# Tuning a minibinder against a phasin domain

The target was a phasin domain-containing protein from Paracoccaceae, possibly just one domain of it: MGTMKKDLIGGLPMPGLDMAMFLRPQVRMAEALLKQNVEVLDFLKVRFERDRALMGELAKAADPQEAMAIWSGFWQGALGDYASETNKLAAAVTEIAEQAVRTATEEGAALTKVMTPVTKAD

The starting design was an 89-residue minibinder: NKRFAKLVIEMLKQIVKSALDVVANIDEDALDEFASALKEIADRKKKKKPKDDDDGKKKIRKAAKRLLLARFIKKELDNILKLLDILSS

Computed backbone of the complex, before any changes:
Amino acid sequence: MGTMKKDLIGGLPMPGLDMAMFLRPQVRMAEALLKQNVEVLDFLKVRFERDRALMGELAKAADPQEAMAIWSGFWQGALGDYASETNKLAAAVTEIAEQAVRTATEEGAALTKVMTPVTKAD
Amino acid sequence: NKRFAKLVIEMLKQIVKSALDVVANIDEDALDEFASALKEIADRKKKKKPKDDDDGKKKIRKAAKRLLLARFIKKELDNILKLLDILSS
């Protein structure tokens, strides 16, 4: 009798309602934030690999001029990587922020409808 | 020569320390810009000016980019300083 258990939510006999459907906007937001965290971790992994390579190149530098060239090239590449990643993440953060504001506005309007339908004459 | 290499490493460490001070100031300013941009969007939603949403969205994106840039540079400078300390020990 598995289908009869699906009709119960929190022990109440309420057919057709499940927690995933009720929490879907919050789950979508959490998934978007986690996706961005994974992107950040992937980016940092690449940057730390470049940091390790920098140490190896500095250890092999024959003179200060070569060390400075290695240092300059490292940062030129790093700043390029930062620019690309920050553009990508800033777009995602902007969309998440706008979605959060839109959701709060829609929840306020929905509460107003629930509170006023008895008093509003059609 | 170890003396020569150590002198170069110490010079790089001082450059990193100076850069960390600059980035800390940029990070604080960028956070203030981001918070201000969010407040502007919330205020515009109250006044129901939807055409300004594109302008507010651009301000958020610019502030977020600057904040993320400061945070990434700071994190990498911190890591590089630790690694240079190891090389100079």
């Amino acid at each position: 009798m598995g289908t009869m258990k699906k009709d119960l939510i929190g022990g109440l006999p309420m057919p057709g309602l499940d927690m995933a459907m009720f929490l879907r906007p919050q789950v979508r937001m959490a998934e978007a934030l986690l996706k961005q965290n994974v992107e950040v971790l992937d980016f940092l992994k690449v940057r730390f690999e470049r940091d390790r390579a920098l140490m190896g190149e500095l250890a092999k530098a024959a003179d200060p001029q070569e060390a400075m060239a290695i240092w300059s090239g490292f940062w030129q590449g790093a700043l390029g990587d930062y620019a690309s990643e920050t553009n990508k993440l800033a777009a995602a953060v902007t969309e998440i922020a706008e979605q959060a504001v839109r959701t709060a506005t829609e929840e306020g309007a929905a509460l107003t409808k629930v509170m006023t339908p008895v008093t509003k004459a059609d | 020569n170890k003396r020569f290499a150590k002198l170069v490493i110490e010079m790089l460490k001082q450059i990193v320390k100076s850069a960390l001070d600059v980035v800390a100031n940029i990070d604080e300013d960028a956070l203030d810009e981001f918070a201000s941009a969010l407040k502007e969007i919330a205020d515009r939603k109250k006044k129901k000016k939807p055409k300004d949403d594109d302008d507010g969205k651009k301000k958020i994106r610019k502030a977020a980019k600057r904040l993320l840039l400061a945070r990434f540079i700071k994190k990498e400078l911190d890591n590089i300083l630790k690694l240079l300390d190891i090389l100079s020990s």

Its two helices lay across a largely helical site. On the first, Phe4, Val8, Met11, Leu12 and Val16 covered the target between Leu58 and Trp71, while Phe34 and Leu38 met target Val93 and Ala97. The second ran from salt bridges between its Lys57 and target Glu95 and Glu98, past target Tyr82, to target Met55.

Every structure here, and every verdict on whether a substitution helped, hurt or spared binding, was computed rather than measured.

1. Three substitutions on the second helix changed lysine 65 to glutamine, isoleucine 73 to tyrosine and isoleucine 80 to arginine. Lys65 had hydrogen-bonded to target Asn87, Ile73 had touched target Tyr82, and Ile80 target Asp51 and Trp71. Predicted affinity fell sharply. No reliable binding arrangement emerged. Burying arginine's charge is one possible cause.

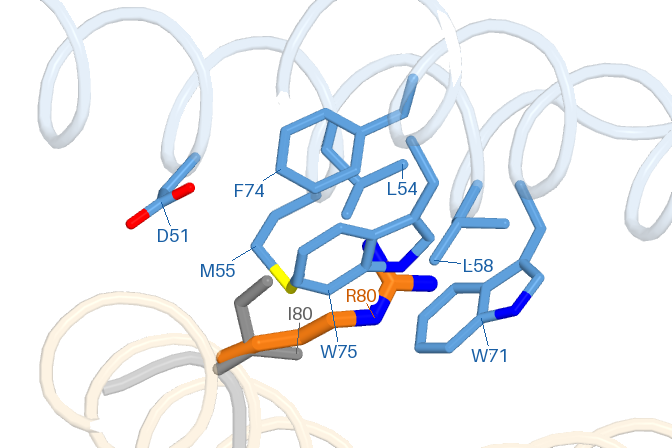
Isoleucine 80 (gray) to arginine (orange), overlaid on the earlier pose near target Asp51 and Trp71 (blue). In every panel, a dashed line is a polar contact in that particular model; the text follows the consensus of the predictions, so the two can differ.

2. Leucine 12 went to isoleucine and alanine 64 to threonine. Leu12 had nestled among target Leu58, Met68 and Trp71, and Ala64 against target Ala90. The modelled interaction got weaker. Ile12 missed Met68, while Thr64 picked up target Val93 and binder Phe34 lost it. Branching near the backbone may fit poorly at either position.

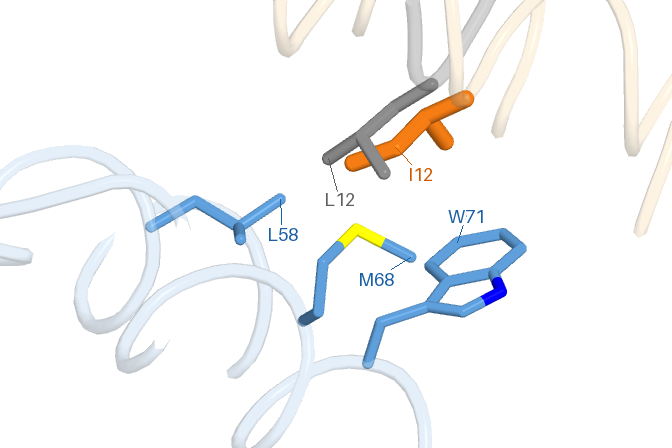
Leucine 12 to isoleucine, with target Leu58, Met68 and Trp71.

3. Isoleucine 80, beside target Asp51 and Trp71, was changed to histidine. This was predicted to destabilize the complex severely. His80 hydrogen-bonded to Asp51 and met target Phe74 and Trp75, but left Trp71. The new bond probably could not repay the cost of burying a polar ring in greasy surroundings.

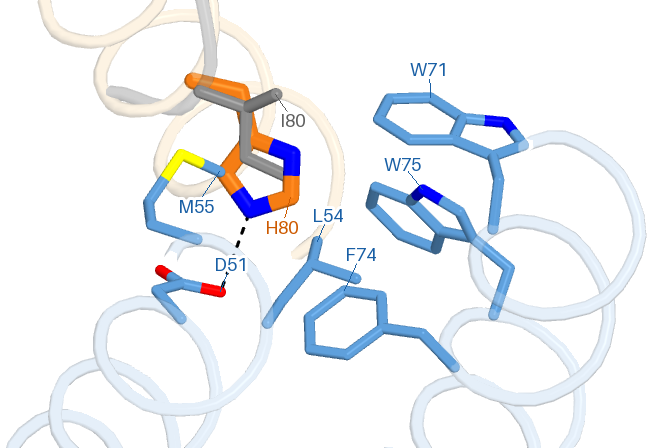
Isoleucine 80 to histidine, among target Asp51, Trp71, Phe74 and Trp75.

4. This trial changed alanine 64 to tryptophan and lysine 65 to tyrosine, opposite target Ala90 and Asn87 respectively. It was far inferior by the score. The binder shifted, bringing Trp64 to target Leu33, Gln36 and Asn37, and Tyr65 to target Gln36, Val40 and Glu85. The original arrangement apparently lacked room for the added bulk.

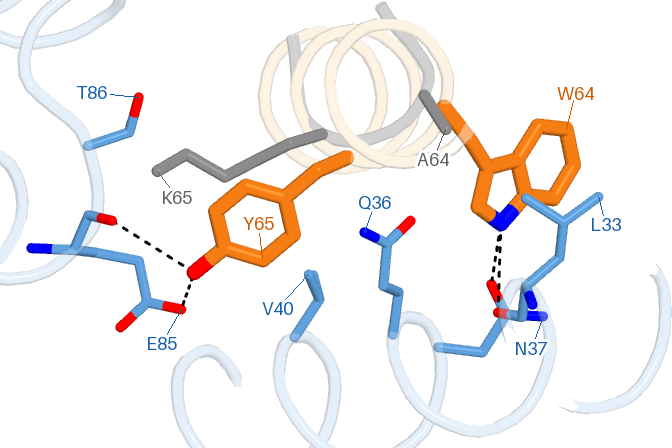
Alanine 64 to tryptophan and lysine 65 to tyrosine near target Asn37 and Glu85, with the old binder overlaid on the new pose.

5. Leucine 12 went to glutamate, phenylalanine 34 to histidine and leucine 84 to alanine. All had covered hydrophobic target residues: Leu58, Met68 and Trp71 for the first, Val93 for the second, Met55 and Trp71 for the third. The set was expected to reduce affinity greatly. The binder could not be placed with confidence, plausibly because so much nonpolar surface was gone.

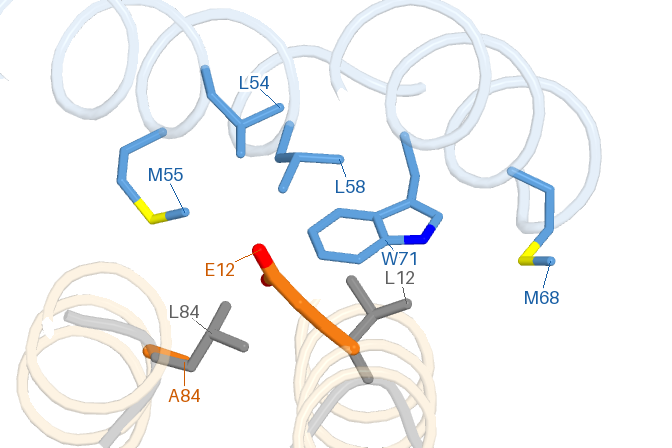
Leucine 12 to glutamate and leucine 84 to alanine, with target Met55, Met68 and Trp71.

6. Leucine 83, resting on target Met55 near the second helix's end, was changed to asparagine. Predicted affinity held about level, and the starting design remained the working design. Asn83 still touched Met55, suggesting that this position does not require a greasy side chain.

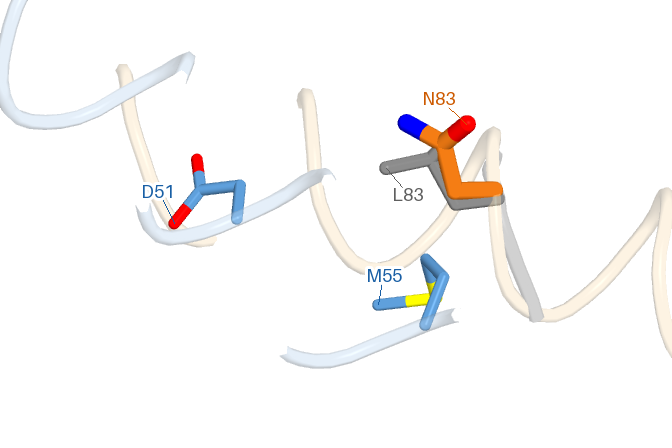
Leucine 83 to asparagine, beside target Asp51 and Met55.

7. Lysine 45 went to tyrosine and glutamate 76 to aspartate. Lys45, on the first helix, had no steady partner. Glu76 had formed a salt bridge with target Arg47 and a hydrogen bond with target Tyr82, close to the like charge of target Asp51. The modelled interaction got stronger, and both substitutions entered the working design. Tyr45 lay against target Arg102 and Thr105, while Asp76 kept both bonds and the acidic neighbour. The gain could reflect the new patch, a snugger acid, or both.

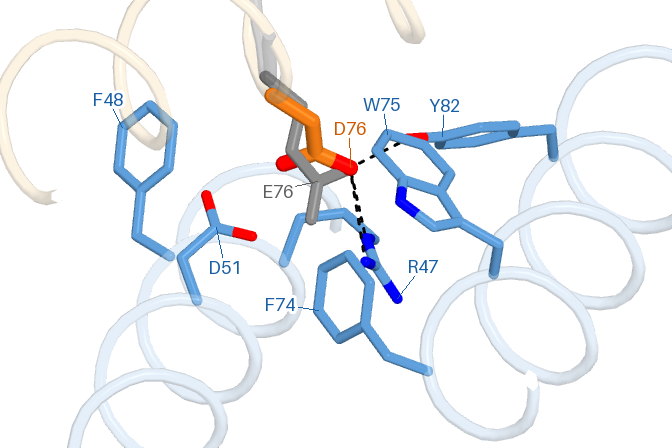
Glutamate 76 to aspartate, with target Arg47, Asp51 and Tyr82.

8. Leucine 38 went to valine, aspartate 76 to glycine and leucine 84 to valine. The leucines had touched target Ala97 and Met55 respectively, and the aspartate had held target Arg47 and Tyr82. Predicted affinity dropped steeply. Neither valine kept a steady contact, and Gly76 only grazed target Trp75 and Tyr82. Lost reach, the missing salt bridge and glycine's tendency to loosen helices may all have contributed.

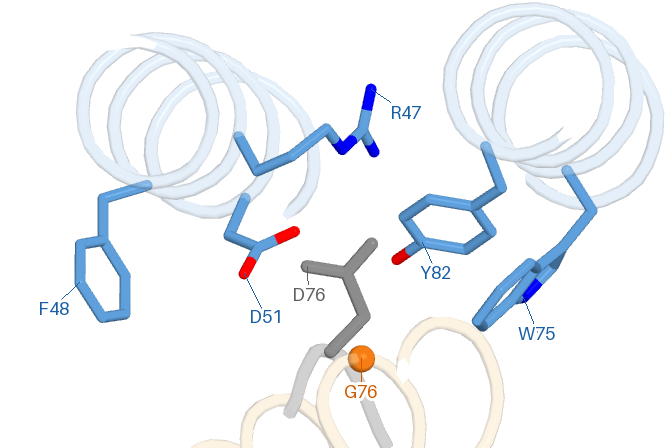
Aspartate 76 to glycine, near target Arg47, Trp75 and Tyr82.

9. Isoleucine 73, which leaned on target Tyr82, was changed to methionine. The substitution was predicted to stabilize the complex and was carried forward. Met73 retained Tyr82 and added target Trp75, so its longer, flexible chain probably helped by spanning both rings.

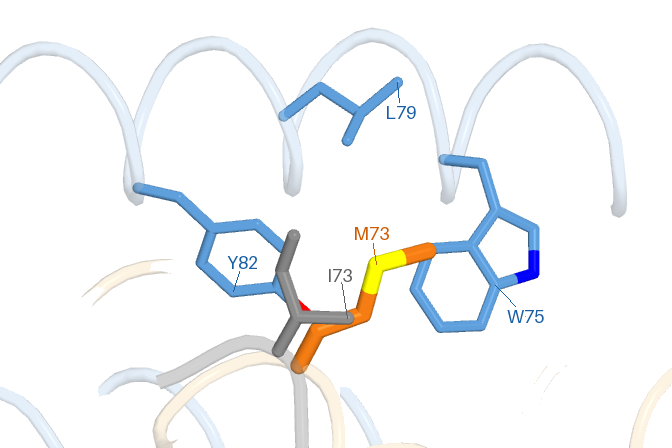
Isoleucine 73 to methionine, with target Trp75, Leu79 and Tyr82.

10. Lysine 65, bonded to target Asn87, went to histidine, and leucine 69, against target Tyr82, to aspartate. The variant was far inferior by the score. With no trustworthy placement to inspect, the cause is uncertain, though aspartate is generally a poor partner for an aromatic face.

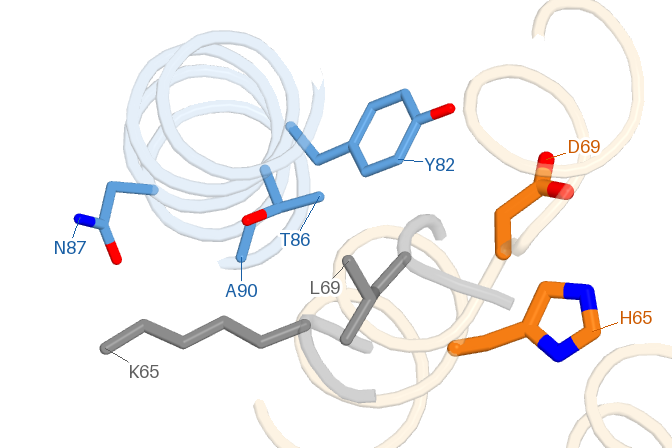
Lysine 65 to histidine and leucine 69 to aspartate, overlaid on the earlier pose near target Tyr82 and Asn87.

11. Leucine 12 went to tryptophan, phenylalanine 72 to tyrosine and methionine 73 to tyrosine. Leu12 had sat by target Leu58, Met68 and Trp71, and Met73 by target Trp75 and Tyr82. Phe72 had filled a target pocket of Val40, Phe43, Leu44, Tyr82, Glu85, Thr86 and Leu89. The modelled interaction became much weaker. Trp12 added target Ala67, but Tyr72 kept only Val40, and Tyr73 left Trp75 for Phe43 and Thr86. The pocket may not accept a hydroxyl at position 72.

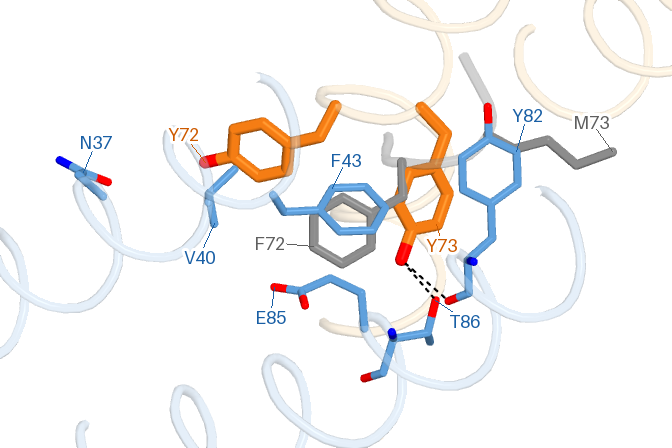
Phenylalanine 72 and methionine 73 to tyrosines near target Val40, Phe43 and Tyr82, with the old binder overlaid on the new pose.

12. Leucine 69, a partner of target Tyr82, was changed to lysine. This alone was expected to reduce affinity greatly. Lys69 found no lasting contact, the binder moved, and its Met73 lost target Trp75. Nonpolar packing at 69 seems to help seat the helix.

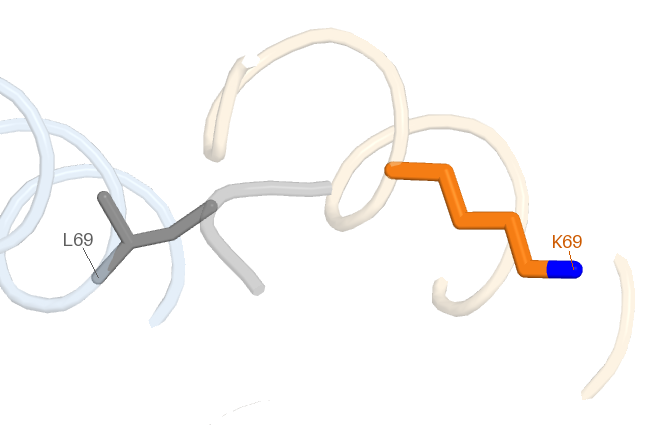
Leucine 69 to lysine, with the old binder overlaid on the new pose and no target residue near enough to draw.

13. Lysine 65 went to serine, phenylalanine 72 to tyrosine and methionine 73 to tryptophan. Their target partners had been Asn87, the pocket around Phe43, and Trp75 with Tyr82, respectively. Predicted affinity fell a long way. Trp73 added target Ala78 and Leu79, but Ser65 merely brushed target Ala90, and Tyr72 again missed target Phe43 and Leu89. Suspicion returns to the tyrosine, although it was never tested alone.

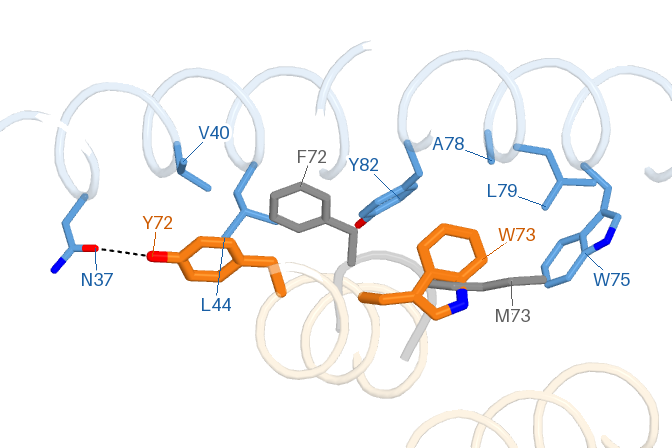
Phenylalanine 72 to tyrosine and methionine 73 to tryptophan, with target Val40, Trp75 and Tyr82.

14. Lysine 75 went to arginine, asparagine 79 to aspartate and leucine 83 to methionine. In that order, they had touched target Leu44, hydrogen-bonded to target Asp51 and rested on target Met55. The modelled interaction was essentially unchanged, and the set was not kept. Arg75 formed a salt bridge with Asp51 while Asp79 put a like charge beside it, effects that may have cancelled. Met83 stayed on Met55.

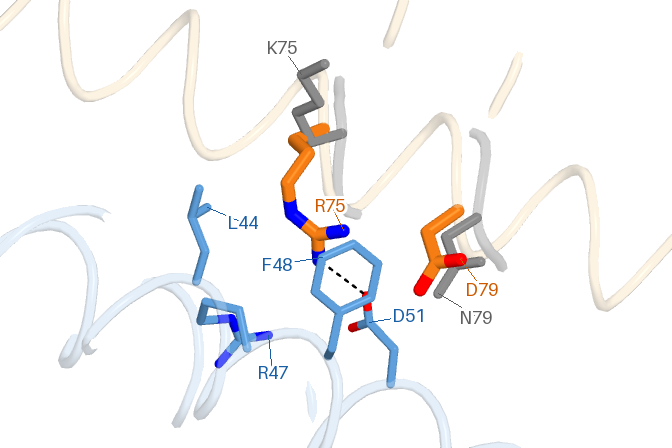
Lysine 75 to arginine and asparagine 79 to aspartate, near target Phe48 and Asp51.

15. Asparagine 79, hydrogen-bonded to target Asp51, was changed to tyrosine. The result was comparable by the score, so the working design stood. Tyr79 lay along target Phe48, Asp51 and Arg52, perhaps trading the bond for packing of similar worth.

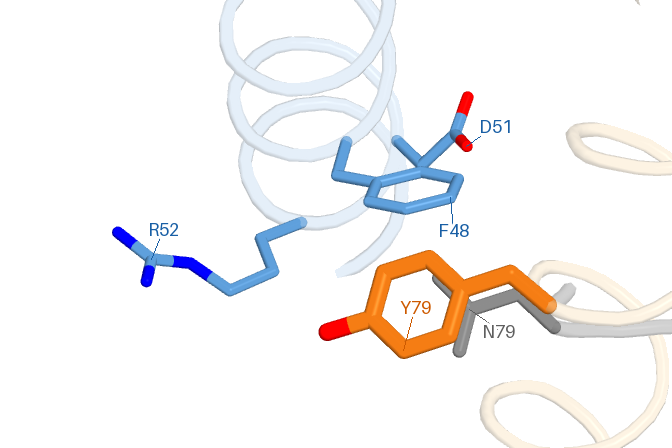
Asparagine 79 to tyrosine, with target Phe48, Asp51 and Arg52.

16. Alanine 5 went to leucine, isoleucine 41 to phenylalanine and phenylalanine 72 to methionine. The first two, on the first helix, had lacked steady contacts, while Phe72 had occupied the pocket around target Phe43. Predicted affinity rose, and all three were kept. Leu5 reached target Ala59, and Phe41 target Glu98 and Val101. Met72 held most of the pocket and made a backbone hydrogen bond to target Tyr82. Broader hydrophobic coverage is a likely reason, but no single substitution can be credited.

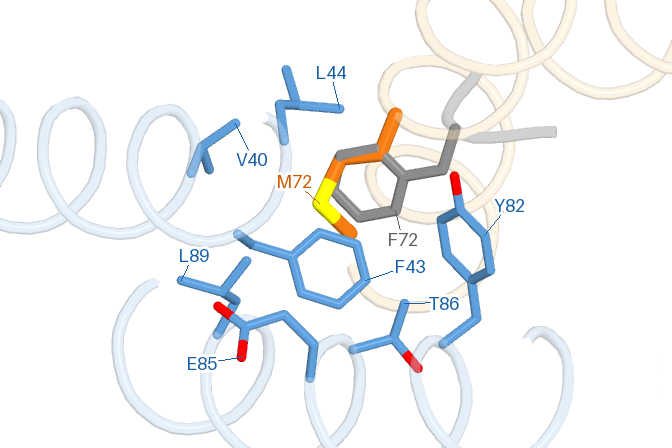
Phenylalanine 72 to methionine, among target Val40, Phe43, Tyr82 and Leu89.

The best design carried Leu5, Phe41, Tyr45, Met72, Met73 and Asp76. It was far superior to the start by the score, with a confidently predicted interface.

Its sequence: NKRFLKLVIEMLKQIVKSALDVVANIDEDALDEFASALKEFADRYKKKKPKDDDDGKKKIRKAAKRLLLARMMKKDLDNILKLLDILSS

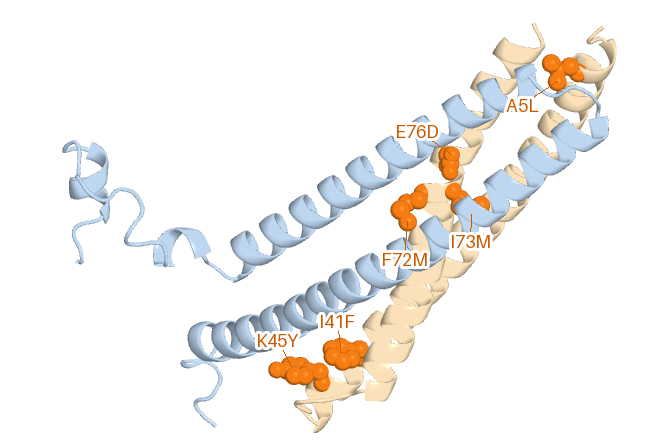
The final complex, with the target pale blue, the binder pale orange and the substituted side chains as orange spheres.

Against this target, the predictions favor a nonpolar stripe along the binder's second helix: leucine at 69 against target Tyr82, methionine or phenylalanine at 72 beside target Phe43 and Leu89, methionine at 73 reaching target Trp75, and isoleucine at 80 near target Trp71. Single substitutions support the choices at 69, 73 and 80. With less certainty, they favor an acid at 76 facing target Arg47, lysine at 65, a small residue at 64, and leucines at 12 and 84. Leu5, Phe41 and Tyr45 widened the first helix's footprint, though each arrived with other changes. Binder positions 75, 79 and 83 appear tolerant.

The predictions disfavor charged or polar residues at 69 and 80. Judging from combined substitutions, they also disfavor tyrosine at 72, large rings at 64 and 65, and trimming side chains that already reach the target.